Scientist: The target is protein-L-isoaspartate O-methyltransferase from Gammaproteobacteria: MQLEHARQRMIYHQIRPWDVSDNRVLETLASVPRERFVPEQFRELAFADTAIPLPCDQTMLKPVIEGRMLQNLDIRQDNKVLVIGTGSGFLTACVARLGGQVISIDIHRELVEIAAAKLADEQIHNVELRTEDYNDFHASSRFDRILVAGSMPIFDARLPEWLQPGGKLVMITGEAPAMEVELVSRDENSYKREILFETVVQSLENVATPEEFKF

The starting nanobody, numbered sequentially, is: QVQLVETGGGLVQAGGSLRLSCAASGSTFRIAIIGWFRQAPGKEREFVATIFWDGTLPYYADSVKGRFTISRDNGKNMVYLQMHSLKPEDTAIYYCAAEDESSADEEDGLDYWGQGTQVTVSS

Computed backbone of the complex, before any changes:
Amino acid sequence: MQLEHARQRMIYHQIRPWDVSDNRVLETLASVPRERFVPEQFRELAFADTAIPLPCDQTMLKPVIEGRMLQNLDIRQDNKVLVIGTGSGFLTACVARLGGQVISIDIHRELVEIAAAKLADEQIHNVELRTEDYNDFHASSRFDRILVAGSMPIFDARLPEWLQPGGKLVMITGEAPAMEVELVSRDENSYKREILFETVVQSLENVATPEEFKF
Amino acid sequence: QVQLVETGGGLVQAGGSLRLSCAASGSTFRIAIIGWFRQAPGKEREFVATIFWDGTLPYYADSVKGRFTISRDNGKNMVYLQMHSLKPEDTAIYYCAAEDESSADEEDGLDYWGQGTQVTVSS
């Protein structure tokens, strides 16, 4: 099967049927070459409905989860966007096509360096990549959109504070098997959480976890 | 159940234009993805462009981006490939091909094929 046709089949059979109908998101998923962001040994799985292994014991999100997160985040071309968990760079590339200025952070330098090369190869220049633990991250200004590409067992109330009023973030909370993808919308002094769907994805590193009860 | 018939091929000078048409008939409600593939003599068949049957999400091979446009006429069960700035390397038999909605298997993605139409681009 031709690679380009396989990408169209991924969108038609895996992504659109799961409530992803925004043409801007679908066109972005069609135009960003996912197979070039997948490790060479796994390139034949680039369009499979699976979490693909990455260096540093990390994984890519499944295509359907990426599509649903991008759609619900509703990125606009003048938006400043934060991506937490650069990973392969694929989702960062998609965000960069949809938005204006992107900051993408990952705790793993190896992943950041690989993603930087991939983004340069794709002529994507509106991204600032940083090797950084999100716990040490200091936003010099607020963001219009925030995308968290890994799960957190406990909701982190710092994240909505990094949003502009009217801003949105998409994150994944909970532990397997009951993780929830959430849309968080900020207004002037408060925010609203909305559950979008359930999934299981790999946790971000150095996130707060429930403490075990001790006797 | 789905038949595909190509028309519009021919001989054209380099830099010229052609428009290919693919007429779909039969159980056309079964079509998911439809598009164009081409095969030059002695070469493997290659992807040119696809579009969803509902007329959305056109997608192109790198070699034809900016020169070719795929579109669908929803009212007539027709798919078109408008070709501009043609080059001698575009010389090939052009096939219309379509995927049945029930064909989710990667190995059997294109279920219906036309017989092809020859495009020849002279220098």

All structures and outcomes here are computed, not measured.

What does A32G+Y59L+A104P do?

Colleague: The binder's Ala32 rests on target Tyr12. Tyr59 lies against target Glu4, Gln8 and Ala30 and hydrogen-bonds to Arg7, while Ala104's backbone bonds to target Arg9. Predicted affinity increases, so this becomes the baseline. Gly32 only grazes Tyr12, Leu59 keeps the packing without the hydrogen bond, and Pro104 keeps its bond while adding contact with target His13. No single edit can take the credit.

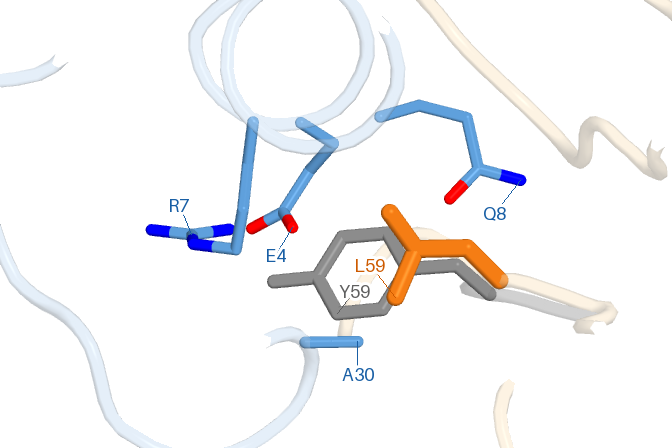
Y59L beside target Glu4, Arg7, Gln8 and Ala30, with the old side chain gray, the new one orange and target residues blue. Throughout, dashed lines are the polar contacts of just the one model drawn; the text goes by what most predictions agree on, which may be fewer bonds.

Scientist: And T50L+L110I?

Colleague: Thr50 in CDR2 brushes target His5 and Gln8, and Leu110 in CDR3 sits against His5. The variant is a much poorer predicted binder. Both new residues contact His5, but binder Thr56 and Leu57 lose contacts with target Arg16 and Leu26. Changing the shapes around His5 may unsettle CDR2.

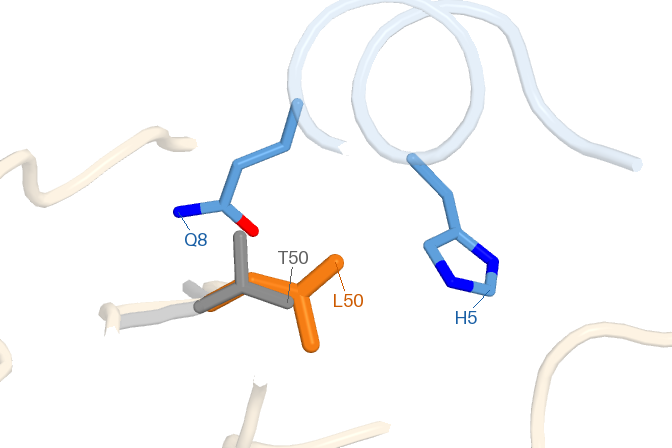
T50L beside target His5 and Gln8.

Scientist: What about E106S, in CDR3?

Colleague: Glu106 has no lasting contact with the target. Predicted affinity is higher with serine, and the edit joins the baseline. Ser106 only skims target Met1, but binder Gly109 gains a backbone hydrogen bond to target His5. Removing a charge from this acidic loop may let it settle differently.

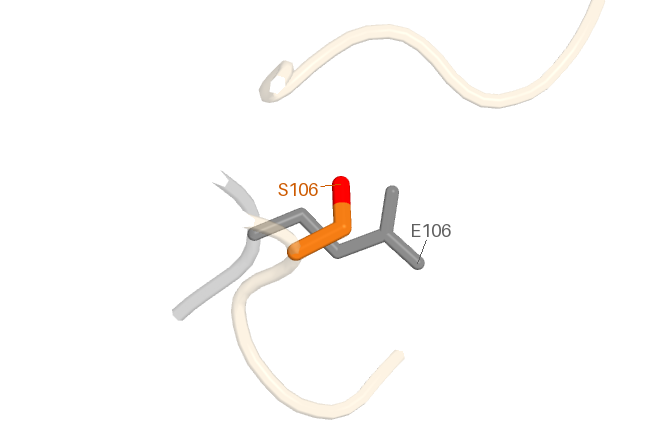
E106S, with no target residue near enough to draw.

Scientist: How does G32A+L59Y+E101T fare?

Colleague: Gly32 grazes target Tyr12, Leu59 contacts target Glu4 and Gln8, and Glu101 both packs against and hydrogen-bonds to Tyr12. The combination is predicted to be strongly deleterious. Ala32 and Tyr59 recover their starting contacts, while Thr101 hardly reaches Tyr12. Losing the glutamate's bond may matter, though the two reversions could contribute too.

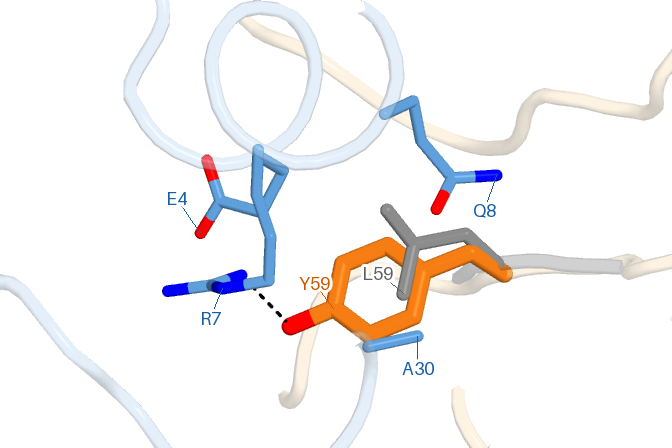
L59Y beside target Glu4, Arg7, Gln8 and Ala30.

Scientist: What happens with L59R alone?

Colleague: It replaces the CDR2 leucine lying on target Glu4 and Gln8. Predicted affinity decreases sharply. Arg59 forms a salt bridge with Glu4 and a hydrogen bond to target Ala30's backbone, but binder Gly109 loses its bond to His5. The new polar contacts may not repay the cost of stripping water from a charged group.

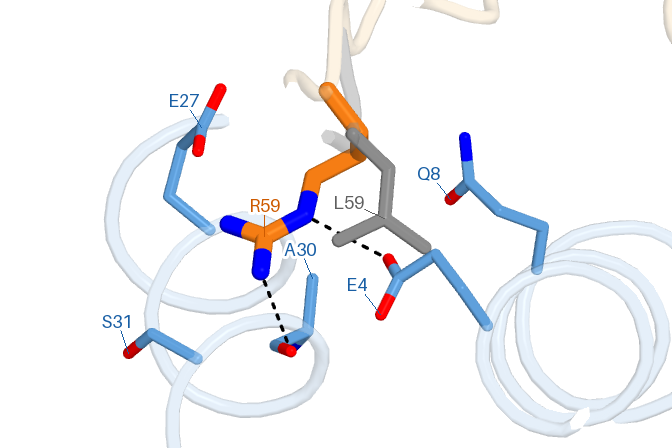
L59R beside target Glu4, Gln8, Glu27, Ala30 and Ser31.

Scientist: And D54Q+E107M+L110Y?

Colleague: Binder Asp54 makes a salt bridge with target Arg16, Glu107 brushes target Met1, and Leu110 rests on His5. Predicted affinity is far lower. Gln54 and Met107 hold no steady contact, and Tyr110 adds a hydrogen bond to target Gln8. The nanobody shifts, pulling its Phe52 off target Gln8 and Ile11. The lost salt bridge and the bulkier ring are both plausible causes.

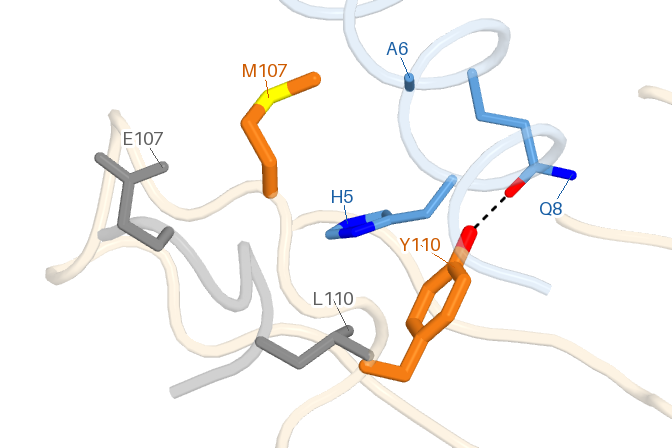
L110Y and E107M, with target His5, Ala6 and Gln8.

Scientist: What does L59V give?

Colleague: It shortens the leucine that spans target Glu4 and Gln8, and the result is a much poorer predicted binder. Val59 keeps only Gln8, and binder Gly109's bond to His5 disappears again. Being hydrophobic seems insufficient here without leucine's reach.

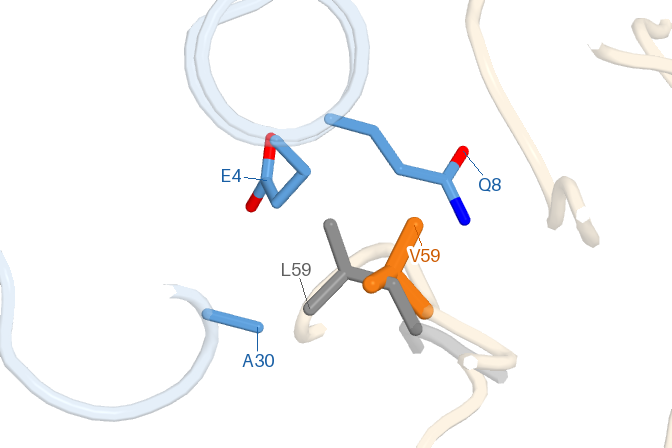
L59V beside target Glu4, Gln8 and Ala30.

Scientist: How about G32Y+I51L+E101I?

Colleague: Gly32 in CDR1 skims target Tyr12, Ile51 in CDR2 skims target Gln8, and Glu101 hydrogen-bonds to Tyr12. Predicted affinity decreases steeply. Tyr32 and Leu51 form new bonds to Tyr12, but Ile101 loses touch with the target. The pose moves, and binder Ile33 comes away from target His5, Gln8 and Arg9. A large ring at 32 may force that movement, or the missing glutamate may allow it.

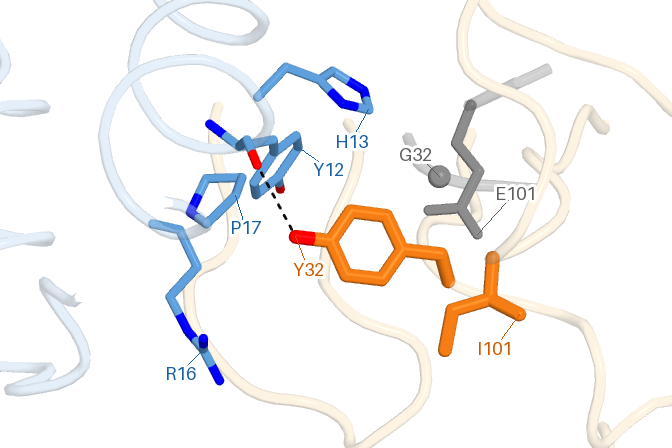
G32Y and E101I, with target Tyr12, His13, Arg16 and Pro17.

Scientist: And E99K?

Colleague: Glu99 in CDR3 lies against target Arg9 and His13, with a salt bridge to the first and a hydrogen bond to the second. The edit is predicted to be severely deleterious, and no reliable bound arrangement emerges. Lysine probably turns the attraction to Arg9 into repulsion.

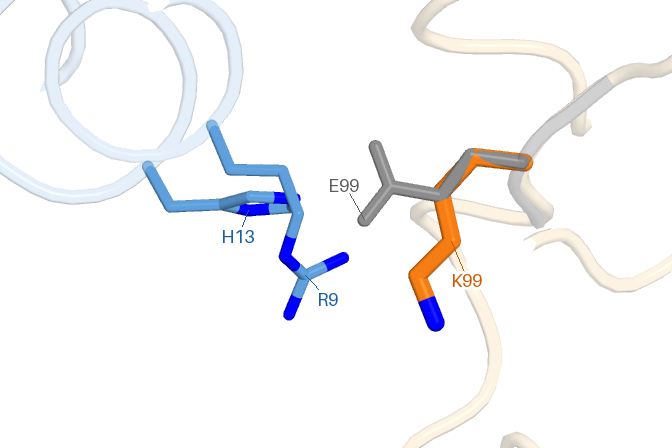
E99K laid onto the baseline's pose, beside target Arg9 and His13.

Scientist: What about T50Y?

Colleague: In this baseline, binder Thr50 hydrogen-bonds to target Gln8. Predicted affinity is much lower with tyrosine. The ring contacts target Glu4, His5 and Gln8, but binder Ile33 and Gly109 both lose His5. As may be true of leucine here, extra bulk seems to disrupt the neighbors' fit.

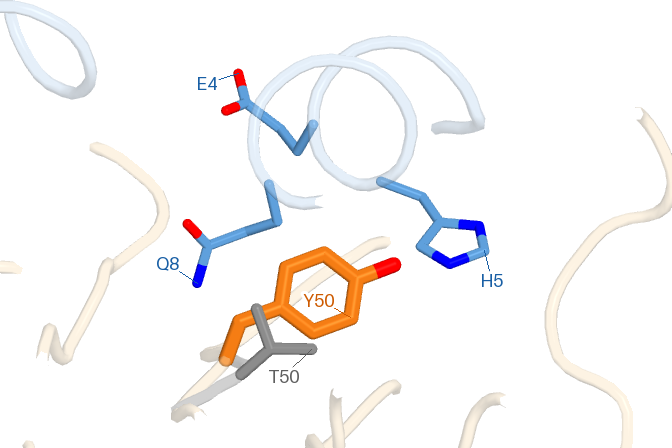
T50Y beside target Glu4, His5 and Gln8.

Scientist: How does I51L+S106N do?

Colleague: Ile51 has only glancing contact with target Gln8, as does Ser106 with target Met1. This variant is a better predicted binder and becomes the baseline. Leu51 still just brushes Gln8, Asn106 skims target Arg9, and binder Phe52 loses Gln8. The contacts don't explain the gain.

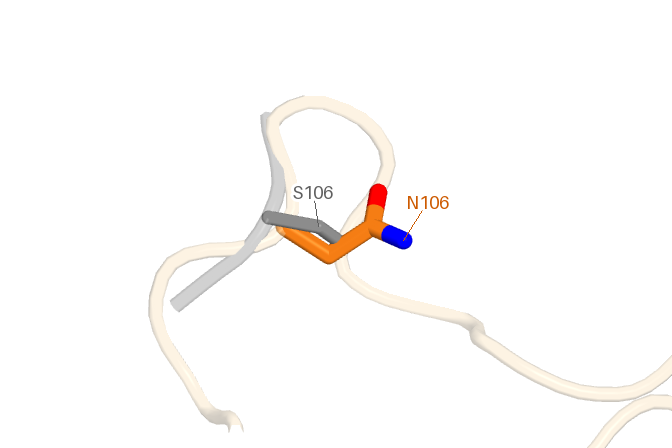
S106N, with no target residue close enough to show.

Scientist: And L57I?

Colleague: Leu57 in CDR2 lies against target Ile11, Leu26, Glu27 and Ala30, and its backbone bonds to Gln8. The edit is predicted to be beneficial and is carried forward. Ile57 keeps that bond and contacts target Asn23 and Leu26. Binder Phe52 regains Gln8 and Leu59 picks up Arg7 and Ala30, although Thr50 loses its hydrogen bond. The different branching may help the neighbors seat themselves.

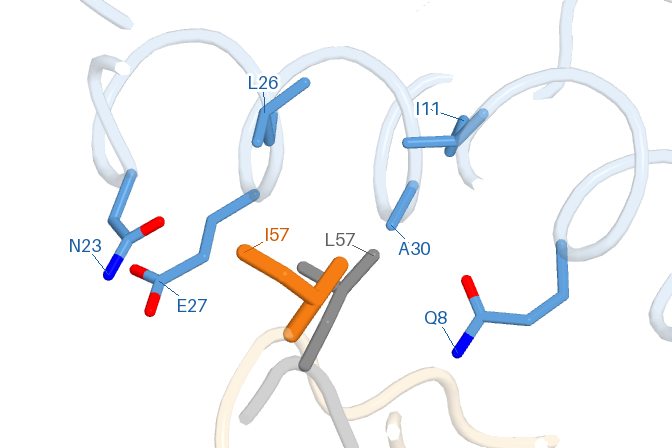
L57I among target Gln8, Ile11, Asn23, Leu26, Glu27 and Ala30.

Scientist: What does F52R+I57Q+N106V do?

Colleague: Binder Phe52 covers target Gln8, Ile11, Tyr12 and Arg16. Ile57 holds Gln8, Asn23 and Leu26, and Asn106 grazes Met1. Predicted affinity is far lower, and the nanobody cannot be placed with confidence. Two hydrophobic contact residues turn polar, and one brings positive charge near Arg16, which together could explain it.

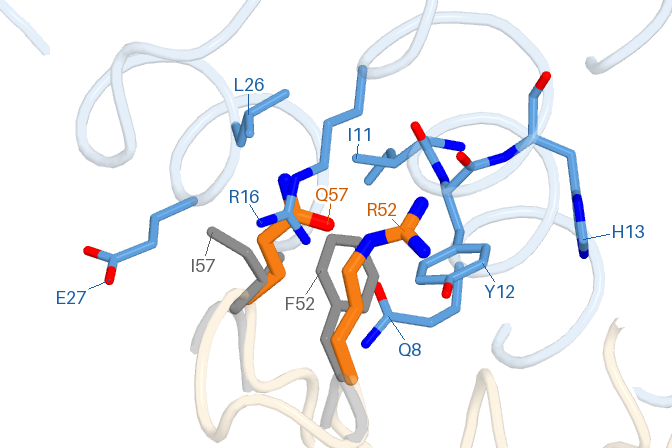
I57Q and F52R laid onto the baseline's pose, with target Gln8, Ile11, Tyr12, His13, Arg16, Leu26 and Glu27.

Scientist: And T56Q+D108Y?

Colleague: Thr56 in CDR2 rests on target Asn23, while Asp108 in CDR3 brushes target Met1 and His5. Predicted affinity decreases greatly. Gln56 finds no stable partner and Tyr108 scarcely meets His5. The pose shifts, costing binder Ile33 its contacts with His5 and Arg9, and binder Arg45 its bond to target Gln2. Either larger side chain might be responsible.

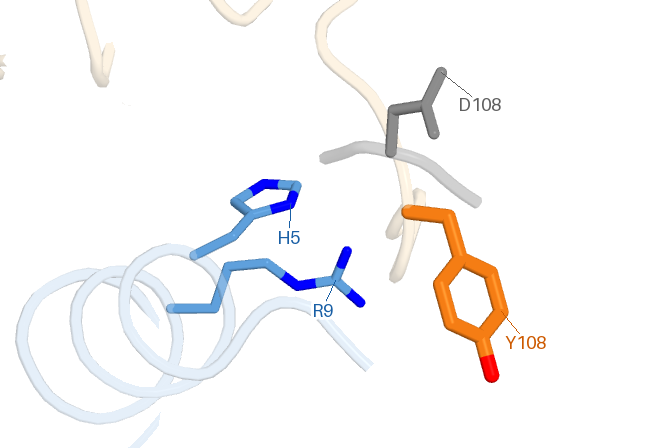
D108Y beside target His5 and Arg9.

Scientist: What about T50G+L59N?

Colleague: Binder Thr50 now only skims target Gln8, and Leu59 packs against Glu4, Arg7, Gln8 and Ala30. The pair is predicted to be strongly deleterious. Gly50 still skims Gln8, while Asn59 hydrogen-bonds to Glu4 but gives up Arg7 and Ala30. Binder Phe52 and Ile57 lose their hold on Gln8, and binder Asp62 approaches the like-charged Glu4. Hydrogen bonds may be a poor substitute for leucine's packing, though glycine could share the blame.

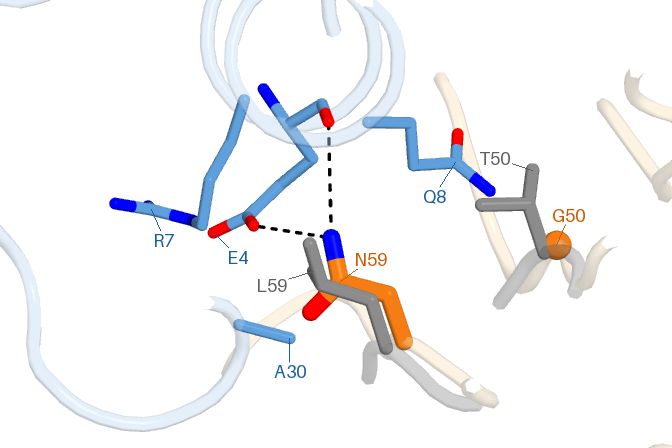
L59N and T50G, with target Glu4, Arg7, Gln8 and Ala30.

Scientist: Which design is best overall?

Colleague: The one carrying A32G+I51L+L57I+Y59L+A104P+E106N is a far better predicted binder than the start, with a confidently modelled interface: QVQLVETGGGLVQAGGSLRLSCAASGSTFRIGIIGWFRQAPGKEREFVATLFWDGTIPLYADSVKGRFTISRDNGKNMVYLQMHSLKPEDTAIYYCAAEDESSPDNEDGLDYWGQGTQVTVSS

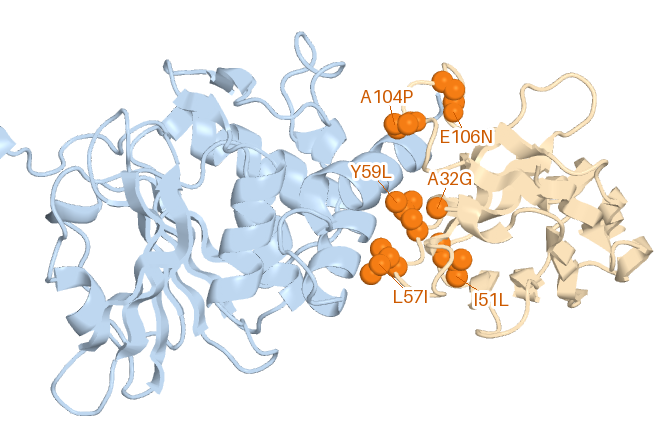
The final complex, with the target pale blue, the binder pale orange and side chains that differ from the start as orange spheres.

Scientist: So what does this target want from a binder?

Colleague: The predictions favor hydrophobic packing along the target's N-terminal helix, from Glu4 to Arg16. The binder's Ile33, Phe47, Phe52 and Leu110 supply much of it. Single edits support leucine over arginine or valine at 59, and isoleucine over leucine at 57, beside target Leu26.

They also favor acidic residues facing the target's arginines: Glu99 at Arg9, Asp54 at Arg16 and Asp62 at Arg36. Of these, only Glu99 is tested alone. Glu101 bonds to target Tyr12, and both variants replacing it fare poorly, though each has other edits. Small, neutral, polar residues suit binder position 106.

The predictions argue against positive charge facing Arg9, bulk at binder position 50, and trading well-fitted hydrophobic side chains for extra polar contacts.